# Mutating a minibinder against an Sm domain-containing protein

The target is an Sm domain-containing protein from Brachycera, or possibly one domain of it.

Target sequence: MENDPILKPAPPAEALSECRENLRKWLGKPFRVVITDGRILQGIFNCTDKDANIVLTMSDEYLEEGQEARHLGSVMIPGKHIVSVHVDSSMLVNVI

Starting binder: SLREAIKEVFKDYEKPIKIKYKKSGEIEIEDENGEVYEAATPDKNGIIQLKEDDEKSKKILKYFKYLKYLLLKN

Predicted structure:
Amino acid sequence: MENDPILKPAPPAEALSECRENLRKWLGKPFRVVITDGRILQGIFNCTDKDANIVLTMSDEYLEEGQEARHLGSVMIPGKHIVSVHVDSSMLVNVI
Amino acid sequence: SLREAIKEVFKDYEKPIKIKYKKSGEIEIEDENGEVYEAATPDKNGIIQLKEDDEKSKKILKYFKYLKYLLLKN
């Protein structure tokens, strides 16, 4: 069934649309990303891929909470180094 | 979770650029045609600053721009 090209894709459109809508609503939101070495990267969520690599724009790097930020601009964060992601609006995002 | 949502959205129509982490600290990118090239040198945990005038950064940004387009198209 899953390997049969004659039939429509197995997942219902509503479930796939829900996953898309979640990603779409996160686009353009400020993300706060903690990585495995303890650094905090905060910027605008621009895009991601199937390996959960995250591109942030206008990003700032903090060595620890409350420290002065270093402006990095656009960055790609390897998915395997992401510890947590928080959306600074009304949403919490559980990554990994 | 974000990771699970990403996997569901991209599993059926992704033609991925594969990103591989070498132990030397280099990041290797394989594009959709199977061509392999080295990305810009990452920092300690592989964080890559993406610079618009850097050709390797442009390829990474082009890949993510395409994925963003696919996400928004539907």

However plausible they look, all the structures and binding effects here are computed, not measured.

1. Here's what Pro16→Val + Leu71→Gln does to this binder: it lowers predicted affinity. In the starting design, loop residue Pro16 rests against the target's Lys50. Leu71, in the second helix, lies among the target's Arg20, Leu23, Arg24 and Leu27. The variant cannot be placed reliably on the target. A polar amide would suit those leucines poorly, and losing proline could loosen the loop, but the two effects cannot be separated.

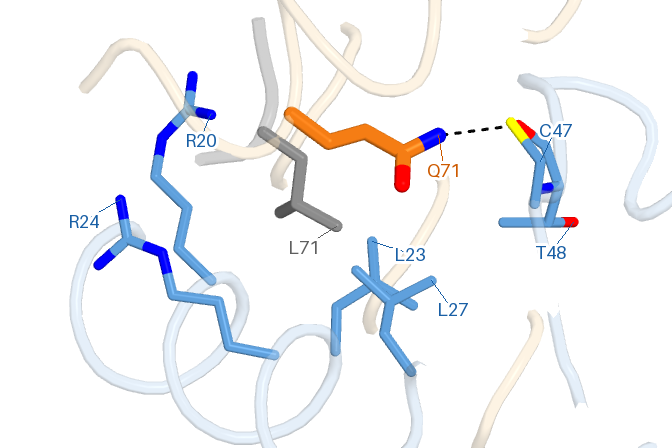
Leu71→Gln beside the target's Arg20, Leu23, Arg24 and Leu27, with the old side chain gray, the new one orange and target residues blue. The close-ups each come from a single predicted structure, whose polar contacts are dashed; only those that persist from model to model count as bonds in the text.

2. If the binder undergoes Tyr13→Phe, its complex with the target is predicted to form about as readily. Tyr13, in a loop, only grazes the target's Arg20, and phenylalanine finds no consistent partner. The hydroxyl seems to contribute little, and the starting design remains the running best.

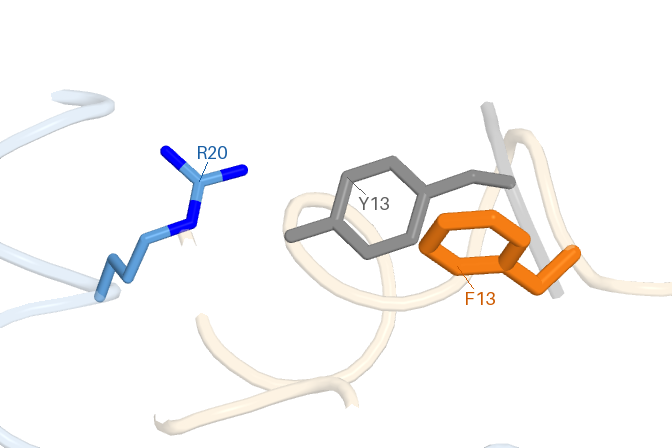
Tyr13→Phe, shown with the target's Arg20.

3. Grafting Gln49→Tyr onto the running best leaves its modelled grip essentially unchanged. This loop glutamine touches the target's Leu72 and hydrogen-bonds to its backbone. Tyrosine gives up the bond but lays its ring against both Leu72 and Val75 of the target, perhaps an even trade. Gln49 stays.

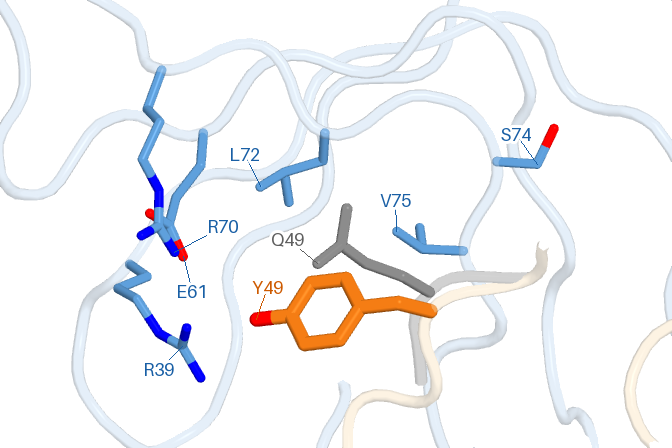
Gln49→Tyr near the target's Leu72, Ser74 and Val75.

4. With Leu50→Val, predicted affinity holds about level. Leu50, in the same loop, contacts the target's Val55, Ser74 and Val75 and makes a main-chain hydrogen bond with Ser74. The shorter valine no longer reaches the two target valines but keeps that bond, which may be the more important interaction. The mutation is not kept.

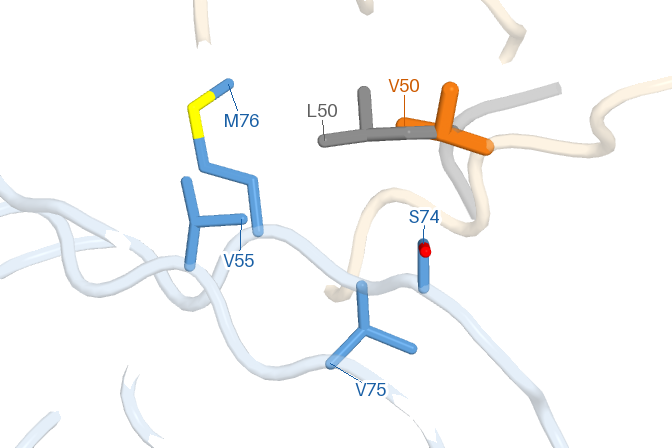
Leu50→Val with the target's Val55, Ser74, Val75 and Met76.

5. After Asn74→Gln, the complex is expected to form much as before. The binder's C-terminal asparagine uses its backbone to hydrogen-bond to the target's Arg24, which the glutamine only brushes. The backbone of binder Leu71 meanwhile gains a bond to the target's Arg20, possibly compensating. The running best is unchanged.

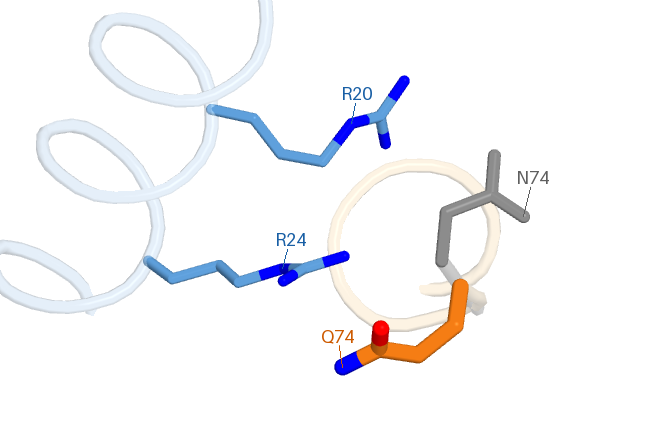
Asn74→Gln beside the target's Arg20 and Arg24.

6. Putting Asn45→Ala into the running best makes no real difference to its computed hold. This loop asparagine hydrogen-bonds to the target's Thr36 and Asp37, and through its backbone to His81. Alanine retains only the backbone bond. Either the side-chain bonds are worth little, since water can replace them, or gains elsewhere offset them, including a salt bridge from binder Lys15 to target Asp51. Asn45 stays.

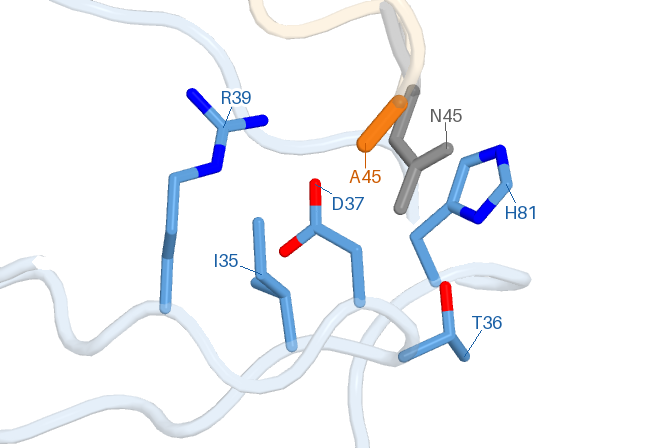
Asn45→Ala with the target's Thr36, Asp37 and His81.

7. Here's what Asn45→Gln does: it keeps predicted affinity about the same. The longer amide still bonds to the target's Thr36, and its side chain now bonds to His81 instead of Asp37. Together with the alanine result, this suggests a tolerant position. The starting design still stands.

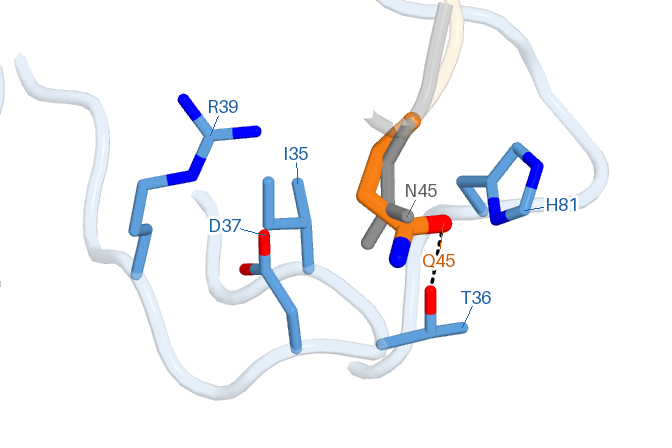
Asn45→Gln among the target's Thr36, Asp37 and His81.

8. If the binder undergoes Ala5→Pro, the complex is predicted to form more readily. Both residues touch the target's Cys19 from near the start of the binder's first helix, where proline is comparatively easy to accommodate. The contacts shift around it: binder Phe10 gains the target's Leu23 and Thr48, while binder Ile6 loses Asp49 and Lys50. Proline may stiffen and reseat the helix. This variant becomes the running best.

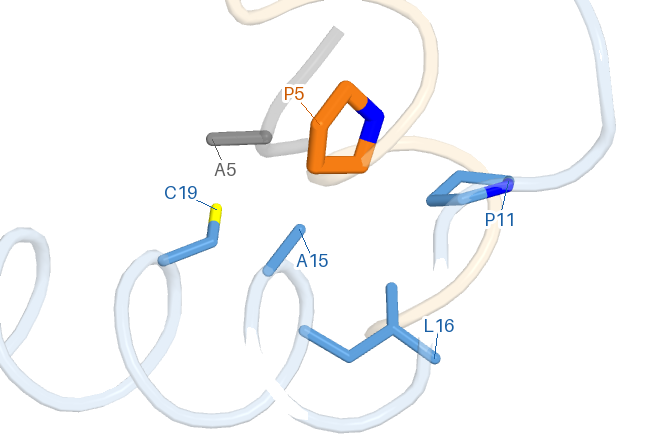
Ala5→Pro near the target's Leu16 and Cys19.

9. Grafting Glu8→Leu onto the running best greatly loosens its predicted grip. Glu8, in the first helix, lies against the target's Pro11 and Leu16. Leucine might seem a natural match for those nonpolar neighbors, yet the variant settles into no dependable binding mode. The old contacts do not explain this, and Glu8 is retained.

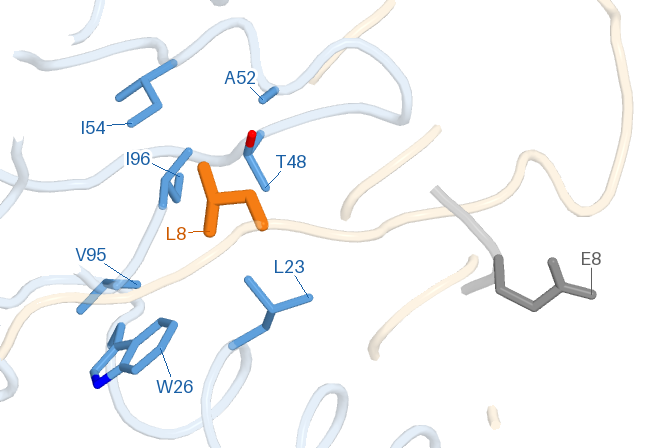
Glu8→Leu, with the variant laid onto the earlier design's pose and the target's Leu23, Trp26 and Ile54 among the residues drawn.

10. Gly46→Glu has little effect on computed affinity. The loop glycine lies just within reach of the target's Met76 and Pro78. Glutamate interacts through its backbone, hydrogen-bonding to the target's His81, and its charge finds no salt-bridge partner. There appears to be room for a side chain but no reward for this one, so it is not adopted.

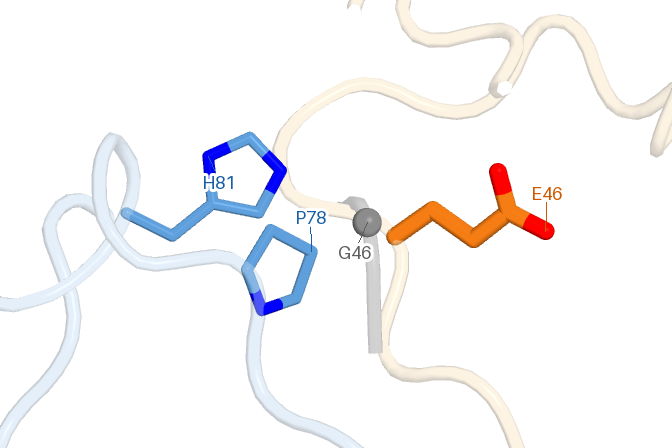
Gly46→Glu beside the target's Pro78 and His81.

11. With Ile19→Leu + Tyr21→Ile, the modelled complex forms more readily. Both sit in the binder's first strand. Ile19 touches the target's Met76, whereas Leu19 hardly does. Tyr21 hydrogen-bonds to the target's Asn53 and contacts Met76 and Pro78; Ile21 keeps just Pro78. Binder Ile27, in the second strand, now reaches Met76. Aliphatic side chains may fit this nonpolar patch better, though neither mutation can be credited alone. Both are carried forward.

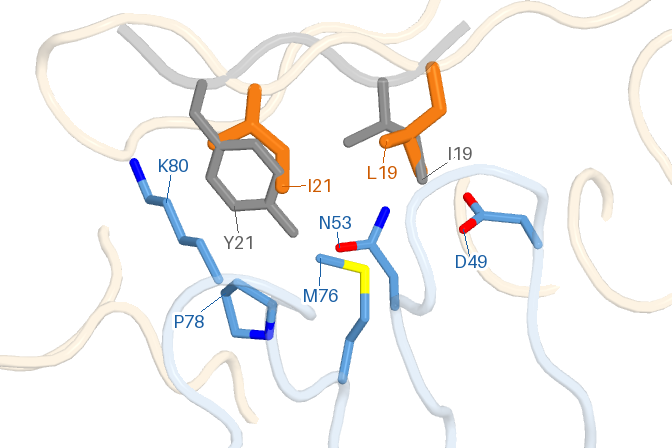
Ile19→Leu + Tyr21→Ile with the target's Asn53, Met76 and Pro78.

12. Adding Leu70→Tyr to the running best improves its predicted grip. In this background, neither side chain makes a lasting contact with the target from its place in the second helix. The neighboring Leu71 picks up the target's Leu27, so the effect could be indirect, but the contacts give no clear explanation. Tyr70 joins the running best.

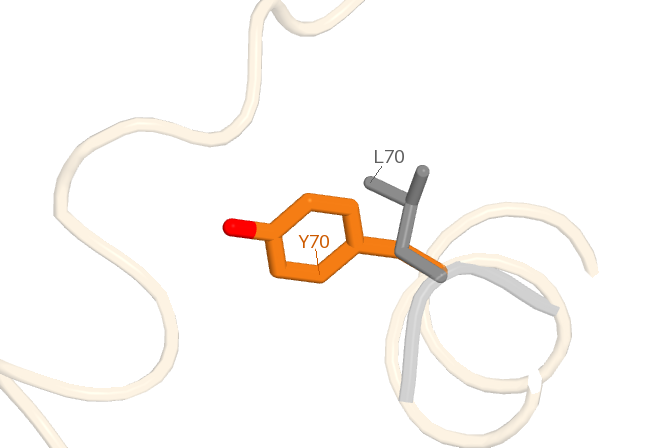
Leu70→Tyr, with no target residue close enough to be drawn.

13. Here's what Glu8→Leu does in this newer background: it again lowers predicted affinity sharply. Glu8 touches the target's Leu16, but Leu8 turns up against Trp26 and Ile54, a different part of the target's surface. With the earlier result, this suggests that glutamate helps define how the helix docks, while an extra hydrophobic group invites competing arrangements. Glu8 stays.

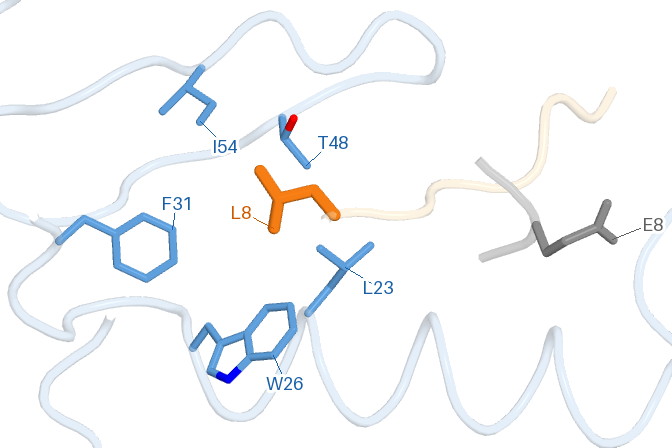
Glu8→Leu, with the old binder laid onto the new pose, near the target's Trp26 and Ile54.

14. If the binder undergoes Phe10→His, the complex is expected to form far less readily. From the first helix, both rings contact the target's Thr48, Asp49 and Lys50. The neighbors are the same, so chemistry is the likely cause: the smaller, polar imidazole costs more to bury and gains no hydrogen bond to the target in return. Binder Lys68 and Leu71 also lose the target's Cys47 and Leu27, respectively. Phe10 is kept.

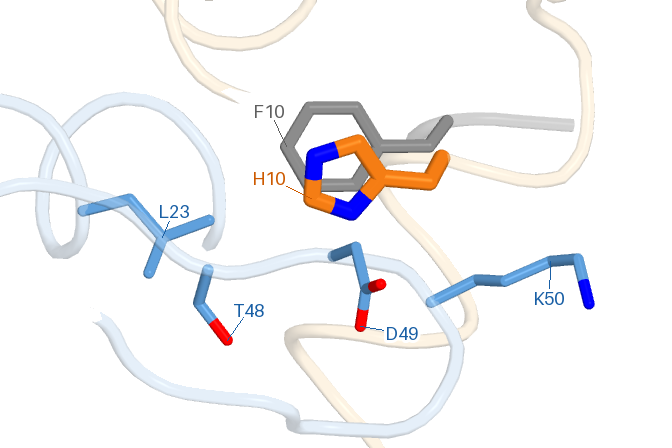
Phe10→His against the target's Thr48, Asp49 and Lys50.

15. Grafting Gln49→Ala onto the running best leaves its computed grip about where it was. Alanine abandons the hydrogen bond and contact with the target's Leu72, and only skims Ser74 and Val75. Since tyrosine is also tolerated, this side chain seems dispensable. The running best keeps Gln49.

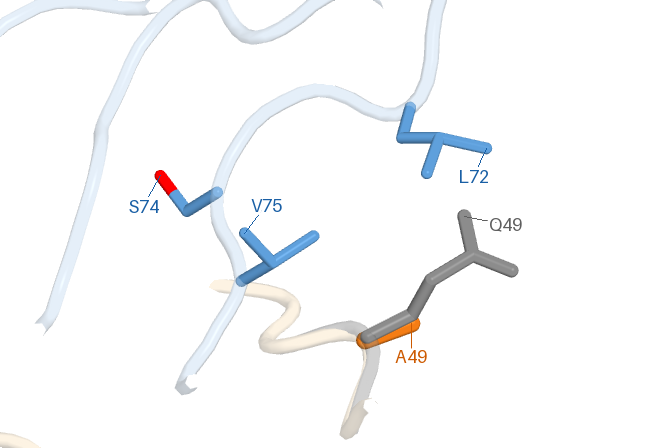
Gln49→Ala with the target's Leu72, Ser74 and Val75.

16. Lys15→Pro raises predicted affinity. In the running best, this loop lysine sits against the target's Lys50, bringing positive charges together. Proline makes no persistent target contact, and binder Phe64 gains the target's Asn53. Relief of the repulsion is a plausible reason, perhaps helped by a stiffer loop. This becomes the running best.

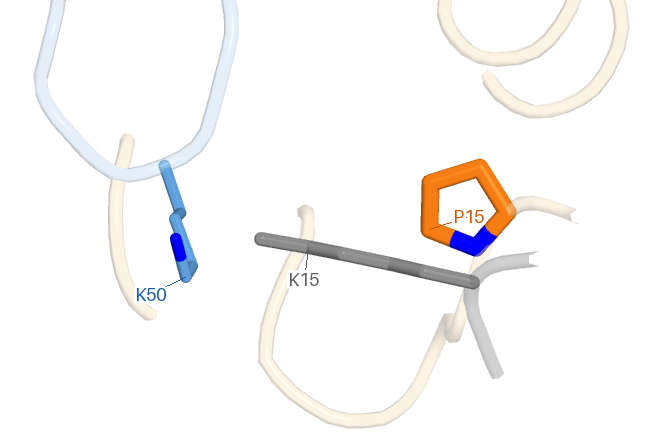
Lys15→Pro beside the target's Lys50.

17. After Ile47→Gly + Leu50→Arg, the complex is predicted to form less readily. Loop residue Ile47 nestles against the target's Ile35 and Ile77, and glycine loses both. Arg50 makes only glancing contact with the target's Ser74 and Val75, and lacks the main-chain bond to Ser74 that leucine and valine both make. Emptying a hydrophobic site and disturbing the backbone pairing could each hurt. The pair is set aside.

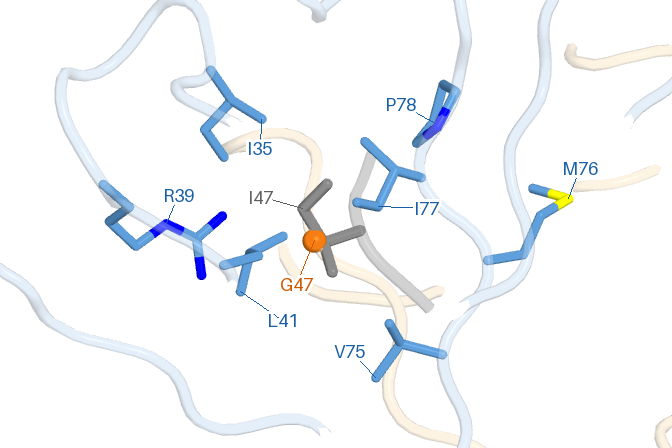
Ile47→Gly near the target's Ile35, Met76 and Ile77.

18. Bringing Ile6→Val + Phe64→Ile into the running best loosens its modelled grip. In the first helix, Val6 actually sits closer than Ile6 to the target's Leu23, Thr48, Lys50 and Ala52. In the second, Phe64 spans the target's Cys47, Thr48, Asp49, Asn53, Val55 and Met76, while Ile64 keeps only Cys47, Val55 and Met76. Losing the broad ring is a likely cause, although the pairing leaves that unproven. Neither mutation is kept.

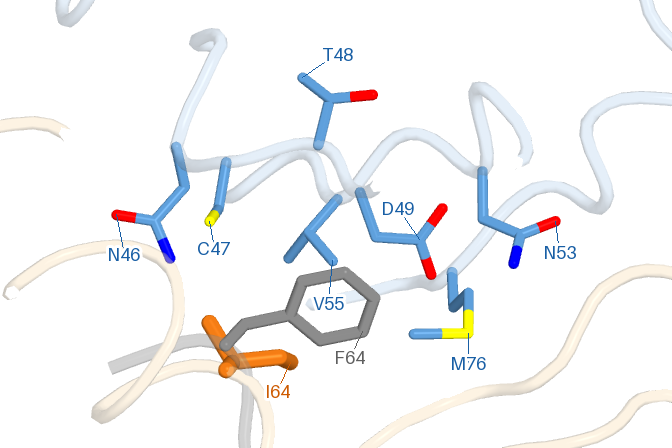
Phe64→Ile among the target's Cys47, Thr48, Asp49, Asn53, Val55 and Met76.

The best design overall carries Ala5→Pro + Lys15→Pro + Ile19→Leu + Tyr21→Ile + Leu70→Tyr. Its interface is modelled with confidence, and it is predicted to bind far better than the starting design.

Final binder: SLREPIKEVFKDYEPPIKLKIKKSGEIEIEDENGEVYEAATPDKNGIIQLKEDDEKSKKILKYFKYLKYYLLKN

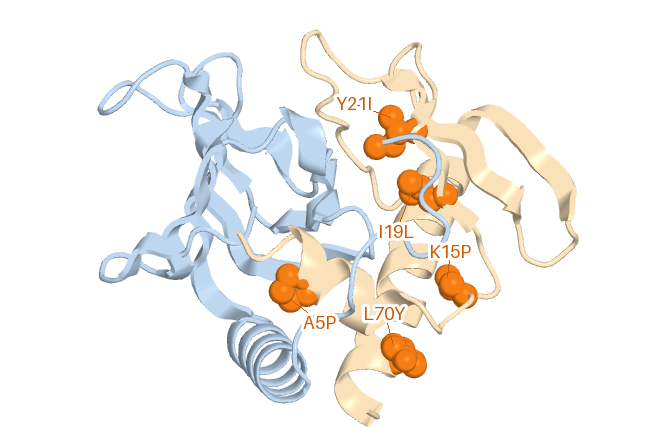
The whole final complex, with the target pale blue, the binder pale orange and the side chains that differ from the start as orange spheres.

The predictions favor a binder that covers the target's Cys47–Lys50 segment with nonpolar rings. The evidence is direct for binder Phe10, and comes from a paired change for Phe64. Paired changes also suggest keeping aliphatic side chains at binder position 71, against the target's Leu23 and Leu27; at 47, against Ile35 and Ile77; and at 19 and 21, near Met76 and Pro78. Main-chain bonds from binder residues 48 and 50 to the target's Met76 and Ser74 look worth preserving.

Away from those anchors, the models favor proline at binder positions 5 and 15, glutamate at 8 and, for unclear reasons, tyrosine at 70. Binder positions 13, 45, 46, 49 and 74 tolerate the substitutions tried, even where hydrogen bonds are lost. The predictions argue against leucine at 8, histidine at 10 and, probably, a positive charge beside the target's Lys50 or the loss of nonpolar bulk from the anchors.